Designing a nanobody against the Aminobacter regulator of nucleoside diphosphate kinase

This site on the regulator of nucleoside diphosphate kinase from Aminobacter posed a problem of mixed chemistry. Hydrophobic side chains on its strands and helices lay close to arginines and an aspartate. A binder had to cover the greasy surfaces while leaving the charges access to water or to a suitable partner.

The target sequence: MRLPLRQNIKQRREHEIVLSESDHAKLTGLAESSLDRLPEIAEELLSEMDRAKIKPLSRIPANVIRMGSKVTFRSGDGEVKTVTLVYPGKADIAEGKVSILTPVGAALIGLREGQSVAWTSRAGRRLEIEIVSVEAPVEGVN

The starting nanobody (VHH): EVQLVESGGGLVQAGGSLRLSCVASGIGYIFENVAWYRQPPGNERDWVATIIGDRLKYADSVKGRFTVSRDNAKNTLYLQMNSLEPEDTATYYCWDLDEMIWGQGTLVTVSS

Here is the predicted structure of the unmutated complex.
Amino acid sequence: MRLPLRQNIKQRREHEIVLSESDHAKLTGLAESSLDRLPEIAEELLSEMDRAKIKPLSRIPANVIRMGSKVTFRSGDGEVKTVTLVYPGKADIAEGKVSILTPVGAALIGLREGQSVAWTSRAGRRLEIEIVSVEAPVEGVN
Amino acid sequence: EVQLVESGGGLVQAGGSLRLSCVASGIGYIFENVAWYRQPPGNERDWVATIIGDRLKYADSVKGRFTVSRDNAKNTLYLQMNSLEPEDTATYYCWDLDEMIWGQGTLVTVSS
């Protein structure tokens, strides 16, 4: 039996994520516009948006990852990385800006400090990360 | 398992050219969000060039001299390096963001 070389990046969350109205609207529009090019990620993001809870930004805890958060996480090899979660147009590997429309970006949103998530990569690898710290978004970063 | 293997490094005189390759193991592998980095001897790893989807970006120090490209039919990412300078001496690594994996590195030495 031949293993697929690329698998859908899909994870199951037990709990809905919490978002501001602005982020919810932007992410929904982004996912809808991405269905043709990135159907697997877009469909997963739409599913999360359909069940997300919308709260005022002041009611969203600072240690929960949202668009623009600066996230330090530990990967399974023990390496610690710091990234900023951004919309695709602002992605920049050199500056550590990771698009929400990447497997790692989609895995990060909604997690809290201390939580872990695992997923299967497109090449079939089991990846796992643990959130070490979350810094709330700074104005103009996302 | 899946691995990234760089090749094409070596000793070259200043002004010369090299083409580095990064080959992914596995059939149908796609380089979507990828980068080249380099680590000069005794220094930290520096960013060189990136492909993000259809967009290419280069470090200022290599613009106009280096070209990144890919051939997904061959599961290969390339770095064409022209007009090499001694300051380009480093171990060159490929990085795949989606797989969160580094290659093993290939040493480039540029003599003056």

Residues are numbered sequentially along each chain, with no antibody scheme. All structures and effects on binding here came from a structure prediction model, so they are presumably reasonable guesses, but none was measured.

In the starting model, the nanobody's CDR3 loop reached the target's strands, its V104 and the stretch from S121 to R125. CDR2, with parts of CDR1 and the framework, met the target between P88 and A94. A script chose the swaps, and each mutant was compared with the current lead, initially the starting nanobody.

Mutant 1. Swapping T to I at position 50, in CDR2, weakened predicted binding. Threonine had rested against the target's I93, and isoleucine reached both I93 and A94. The binder's R55 also gained a hydrogen bond to the backbone of target A91, but its Y29 lost touch with A123 and its Y37 with I93. The larger side chain may have nudged its neighbors out of place.

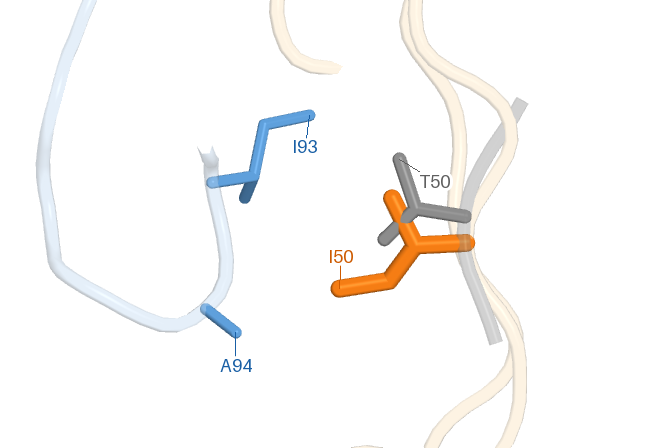
T to I at position 50 beside target I93 and A94, with the old side chain in gray, the new one in orange and target residues in blue. Here and below, any dashes link polar atoms that lie close in one sampled model; the description keeps to bonds found in a majority of the models.

Mutant 2. With A to E at position 35, in CDR1, the design came out far behind in the prediction. The alanine had sat against the target's I93, whereas with glutamate the model found no reliable way to dock the binder. A longer, charged side chain was probably hard to bury against that hydrocarbon surface.

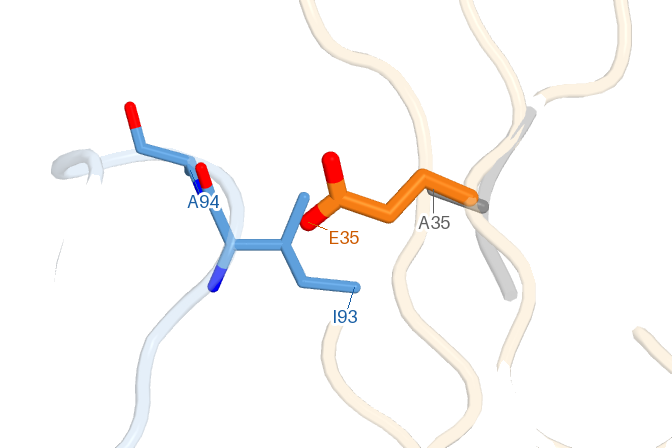
A to E at position 35, laid onto the earlier design's pose, with target I93 and A94.

Mutant 3. The swap of D to W at position 98, in CDR3, underperformed badly in silico. Aspartate had touched the target's P103 and formed a salt bridge with R122. Tryptophan gave no trustworthy complex to inspect, but it removed the negative charge and added considerable bulk, and either could have been responsible.

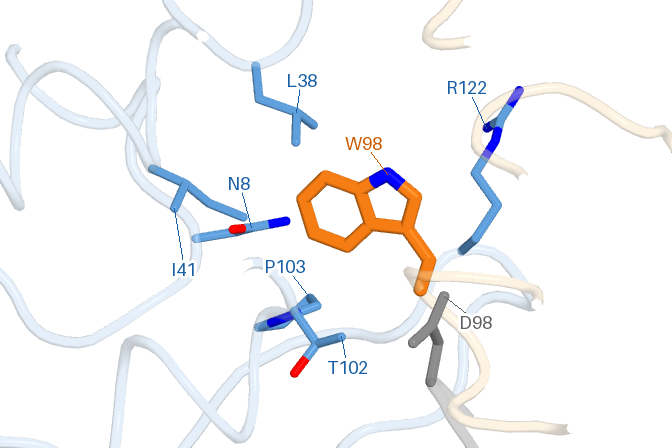
D to W at position 98, with target residues including T102, P103 and R122.

Mutant 4. Changing L to Y at position 97, also in CDR3, made predicted binding much weaker. Leucine had nestled against the target's V98 and V104, and with tyrosine the binding arrangement became uncertain. The space beside those valines may have been too tight for a rigid ring with a polar tip.

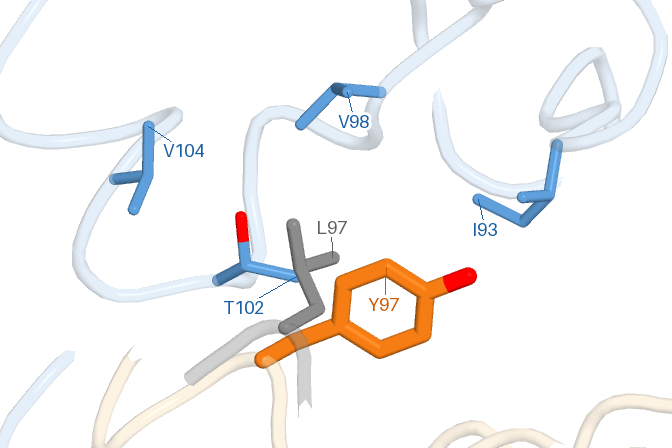
L to Y at position 97, with target I93, V98, T102 and V104.

Mutant 5. After Y to N at position 29, in CDR1, the prediction was about level with the current lead. Tyrosine had leaned on the target's A123, while asparagine made no lasting contact. The binder's R55 picked up a hydrogen bond to the backbone of A91, and its Y37 let go of I93. The tyrosine's contact seemed dispensable, but the swap brought no advantage and was dropped.

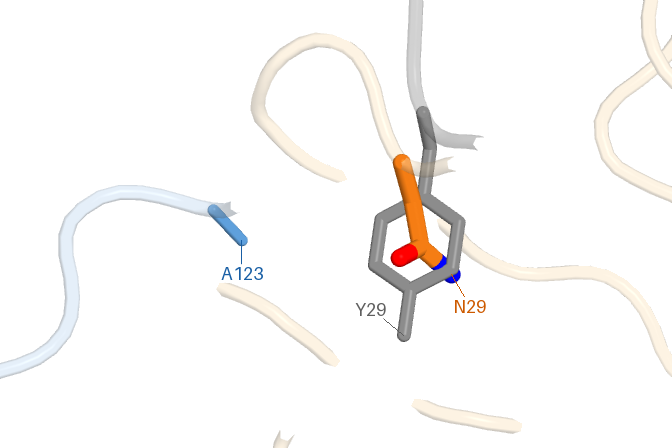
Y to N at position 29, near target A123.

Mutant 6. The mutant with M to F at position 100, in CDR3, was far inferior by the score. Methionine had filled a hydrophobic pocket lined by the target's F73, V104, W119, L127 and I129. With phenylalanine, the model could not place the binder confidently. Both residues are hydrophobic, so shape was the likely issue: a flexible chain can bend into spaces that a flat ring cannot.

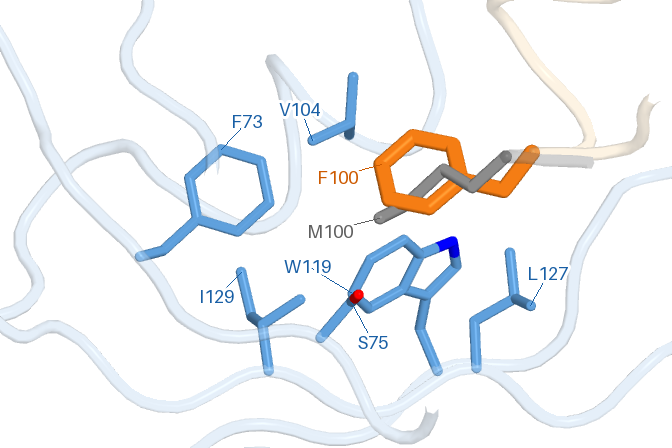
M to F at position 100, with target residues including F73, V104, W119, L127 and I129.

Mutant 7. Swapping I to L at position 52, in CDR2, strengthened predicted binding. Both side chains lay against the target's A91 and I93, so the contacts did not explain the gain. Leucine branches one carbon farther from the backbone, which may have let it settle more comfortably on the same surface. This mutant became the current lead.

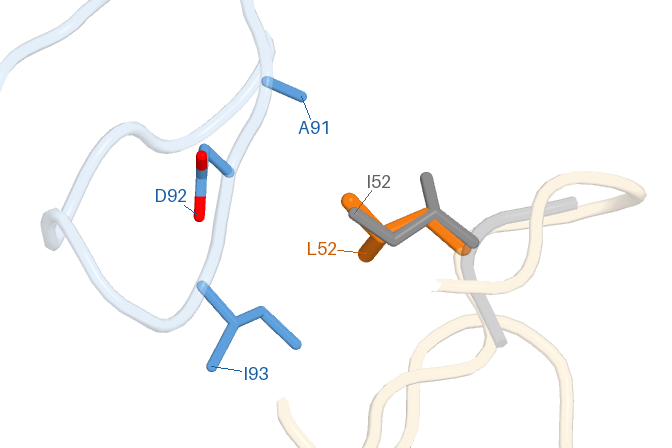
I to L at position 52, with target A91, D92 and I93.

Mutant 8. Next came L to R at position 52, which fell far behind in the prediction. Where leucine had covered the target's A91 and I93, arginine left the model without a dependable complex. Although the target's acidic D92 was nearby, this spot apparently suited a compact hydrophobic side chain better than a long, charged one. Leucine stayed.

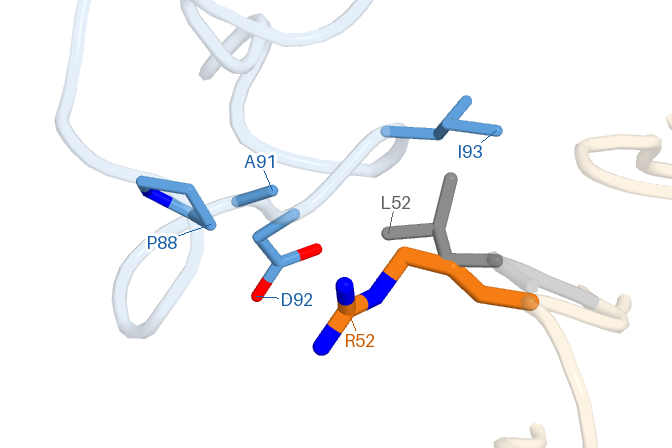
L to R at position 52, with target P88, A91, D92 and I93.

Mutant 9. The swap of V to A at position 34, in CDR1, left predicted binding essentially unchanged. Valine had only grazed the target's I93, and alanine did the same. With so little contact, there was probably little to gain or lose by trimming the side chain, and valine was retained.

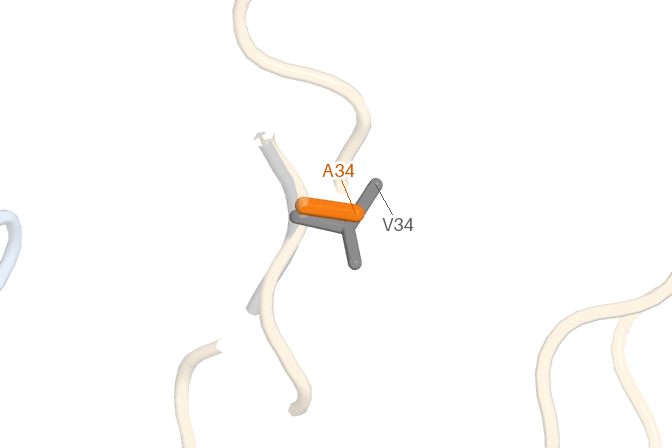
V to A at position 34, with no target residue close enough to be drawn.

Mutant 10. With L to A at position 97, the design outperformed the current lead in silico. Leucine had been touching the target's V104, whereas alanine touched I93. A salt bridge between the binder's E32 and the target's R37 disappeared as well. Taken with the tyrosine result, this suggested a crowded position where a smaller residue let CDR3 sit more easily. The current lead now carried both L52 and A97.

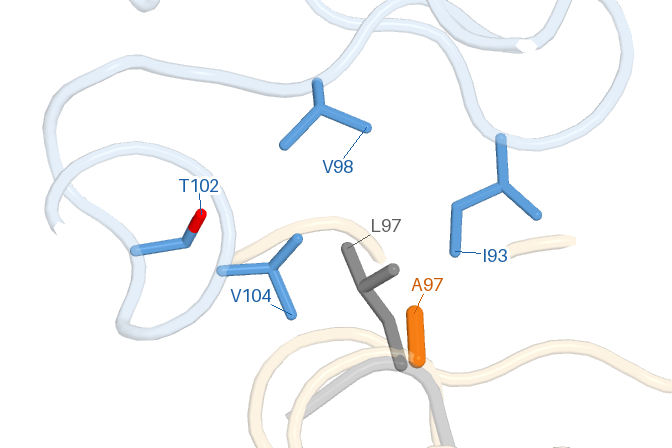
L to A at position 97, with target I93, V98, T102 and V104.

Mutant 11. Tried again on this new background, V to A at position 34 was about even by the score. Either residue merely brushed the target's I93. The binder's I101 lost its contact with target R125, at no evident cost, and the current lead stayed as it was.

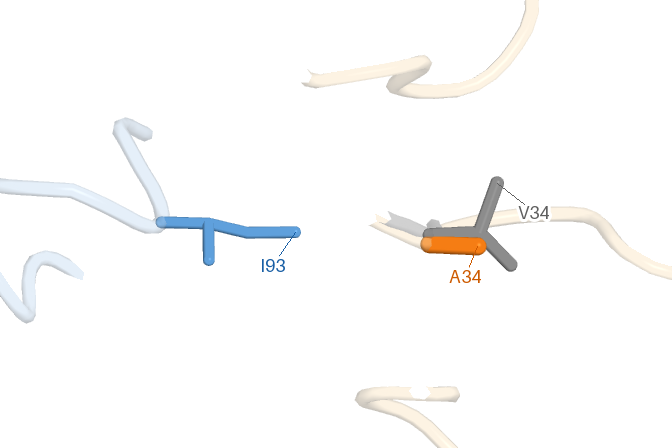
V to A at position 34, near target I93.

Mutant 12. Changing E to L at position 32, in CDR1, made little difference in the prediction. Glutamate had been at the very edge of contact with the target's R122, as was leucine, and the binder's I30 slipped off that arginine. The glutamate's charge apparently contributed little from so far out. The swap was not kept.

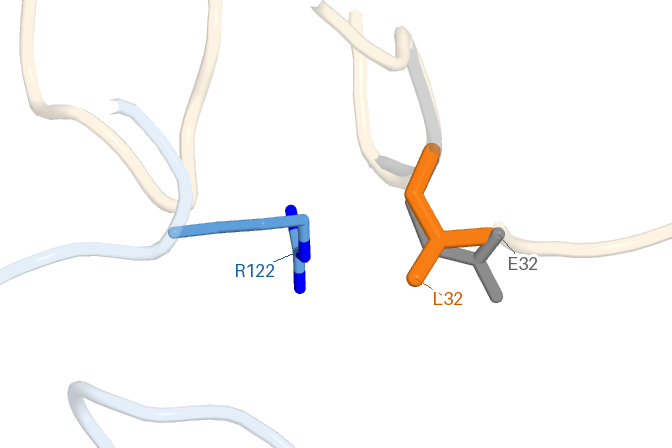
E to L at position 32, near target R122.

Mutant 13. For M to E at position 100, predicted binding was far weaker. Methionine had still occupied the target's pocket of F73, V104, W119, L127 and I129, and glutamate yielded no convincing docked structure. Glutamate is flexible and similar in length, but its carboxylate would have had to give up water to enter. Together with phenylalanine, it suggested that the pocket needed both the right shape and nonpolar character.

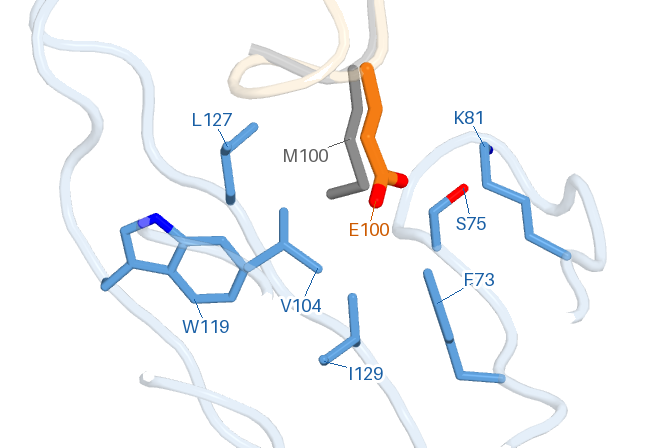
M to E at position 100, laid onto the earlier design's pose, with target residues including F73, V104, W119, L127 and I129.

Mutant 14. The swap of K to H at position 57, in CDR2, proved greatly inferior by the score. Lysine had formed a salt bridge with the target's D92, but histidine held no consistent contact, and the binder's I101 also came away from R125. Histidine is shorter and mostly uncharged at neutral pH, so it probably lacked both the reach and the charge to pair with the aspartate.

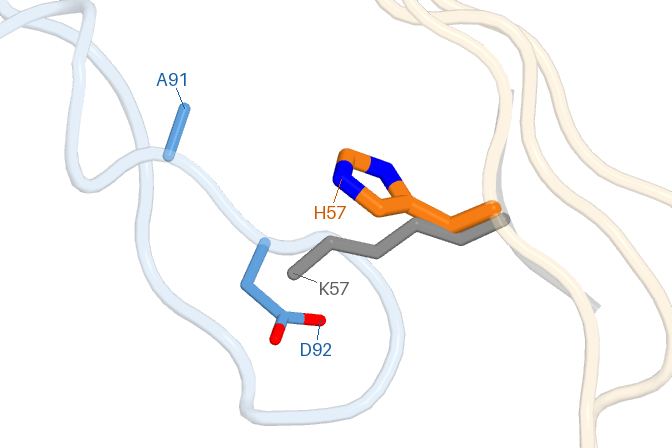
K to H at position 57, with target A91 and D92.

Mutant 15. With E to D at position 99, in CDR3, the design came out behind in the prediction. Aspartate kept the hydrogen bond to the target's S121 and the backbone hydrogen bond to R125. It gave up glutamate's salt bridge with R125, along with its packing against A123 and its hydrogen bond to that residue's backbone. Elsewhere, the binder's V2 gained contact with A123 and its I30 left R122. The charge was the same, so the shorter reach was the likely cause.

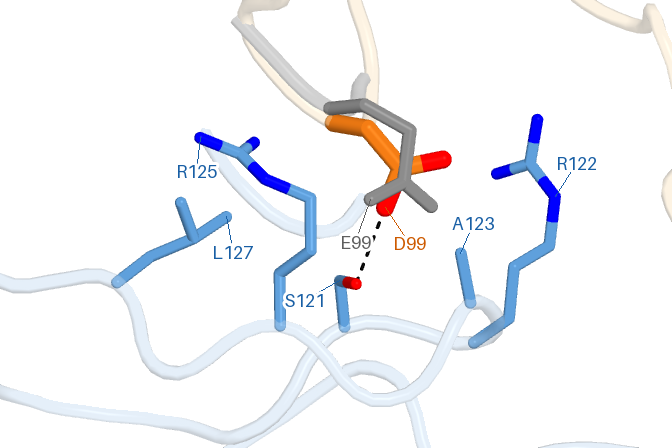
E to D at position 99, with target S121, R122, A123, R125 and L127.

Mutant 16. Repeated on the current lead, D to W at position 98 underperformed by a wide margin in silico. This time the model did place it: tryptophan spread across the target's L38, I41, T102, P103 and R122, but aspartate's salt bridge with R122 was gone. The binder's V2 gained contact with A123, while its I30 lost R122 and its A97 lost I93. Broader packing apparently could not make up for the missing charge pair and the disturbed neighbors.

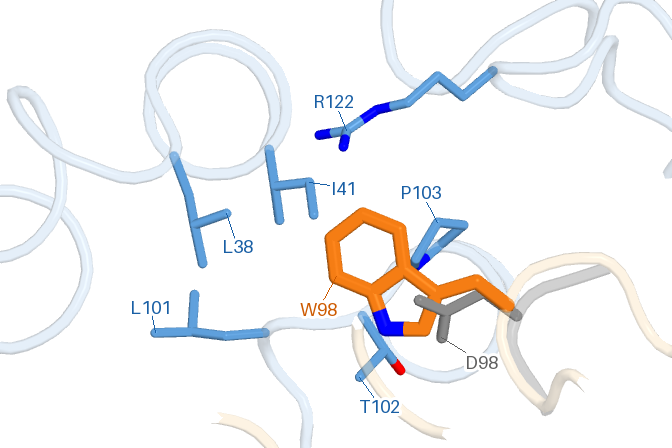
D to W at position 98, with target residues including L38, I41, T102, P103 and R122.

The best design overall was mutant 10, combining I to L at position 52 with L to A at position 97. Its predicted binding was far stronger than that of the starting nanobody, and the model was confident in its interface.

The final sequence: EVQLVESGGGLVQAGGSLRLSCVASGIGYIFENVAWYRQPPGNERDWVATILGDRLKYADSVKGRFTVSRDNAKNTLYLQMNSLEPEDTATYYCWDADEMIWGQGTLVTVSS

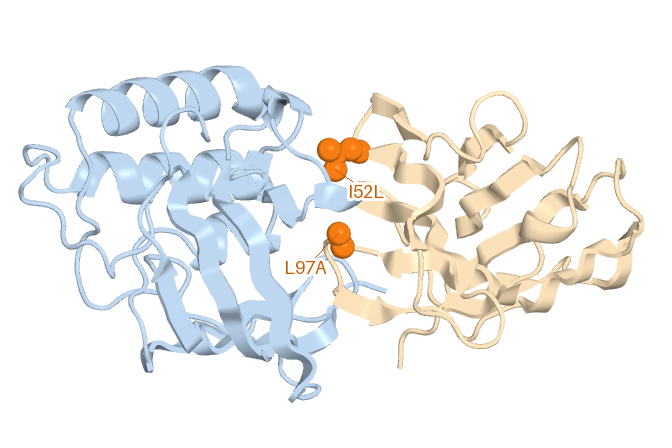
The whole final complex, with the target in pale blue, the binder in pale orange and the side chains changed from the start as orange spheres.

For this target, the predictions favored a flexible hydrophobic anchor supported by well-placed charges. The binder's M100 suited the pocket around target F73, V104 and W119, where neither phenylalanine nor glutamate could replace it. Its D98 paired with target R122, its E99 with R125 and its K57 with D92. Length appeared to matter as well as charge, since aspartate could not match glutamate at position 99.

Around the target's I93, the predictions favored small or moderate, uncharged side chains on the binder: alanine at 35 and 97, threonine at 50 and leucine at 52. The swaps tried at positions 29, 32 and 34 mattered little. The changes to avoid, by these predictions, were putting charge against the hydrophobic surfaces, adding bulk at 50 or 97, and giving up the salt bridges at 57, 98 or 99, even in exchange for more packing.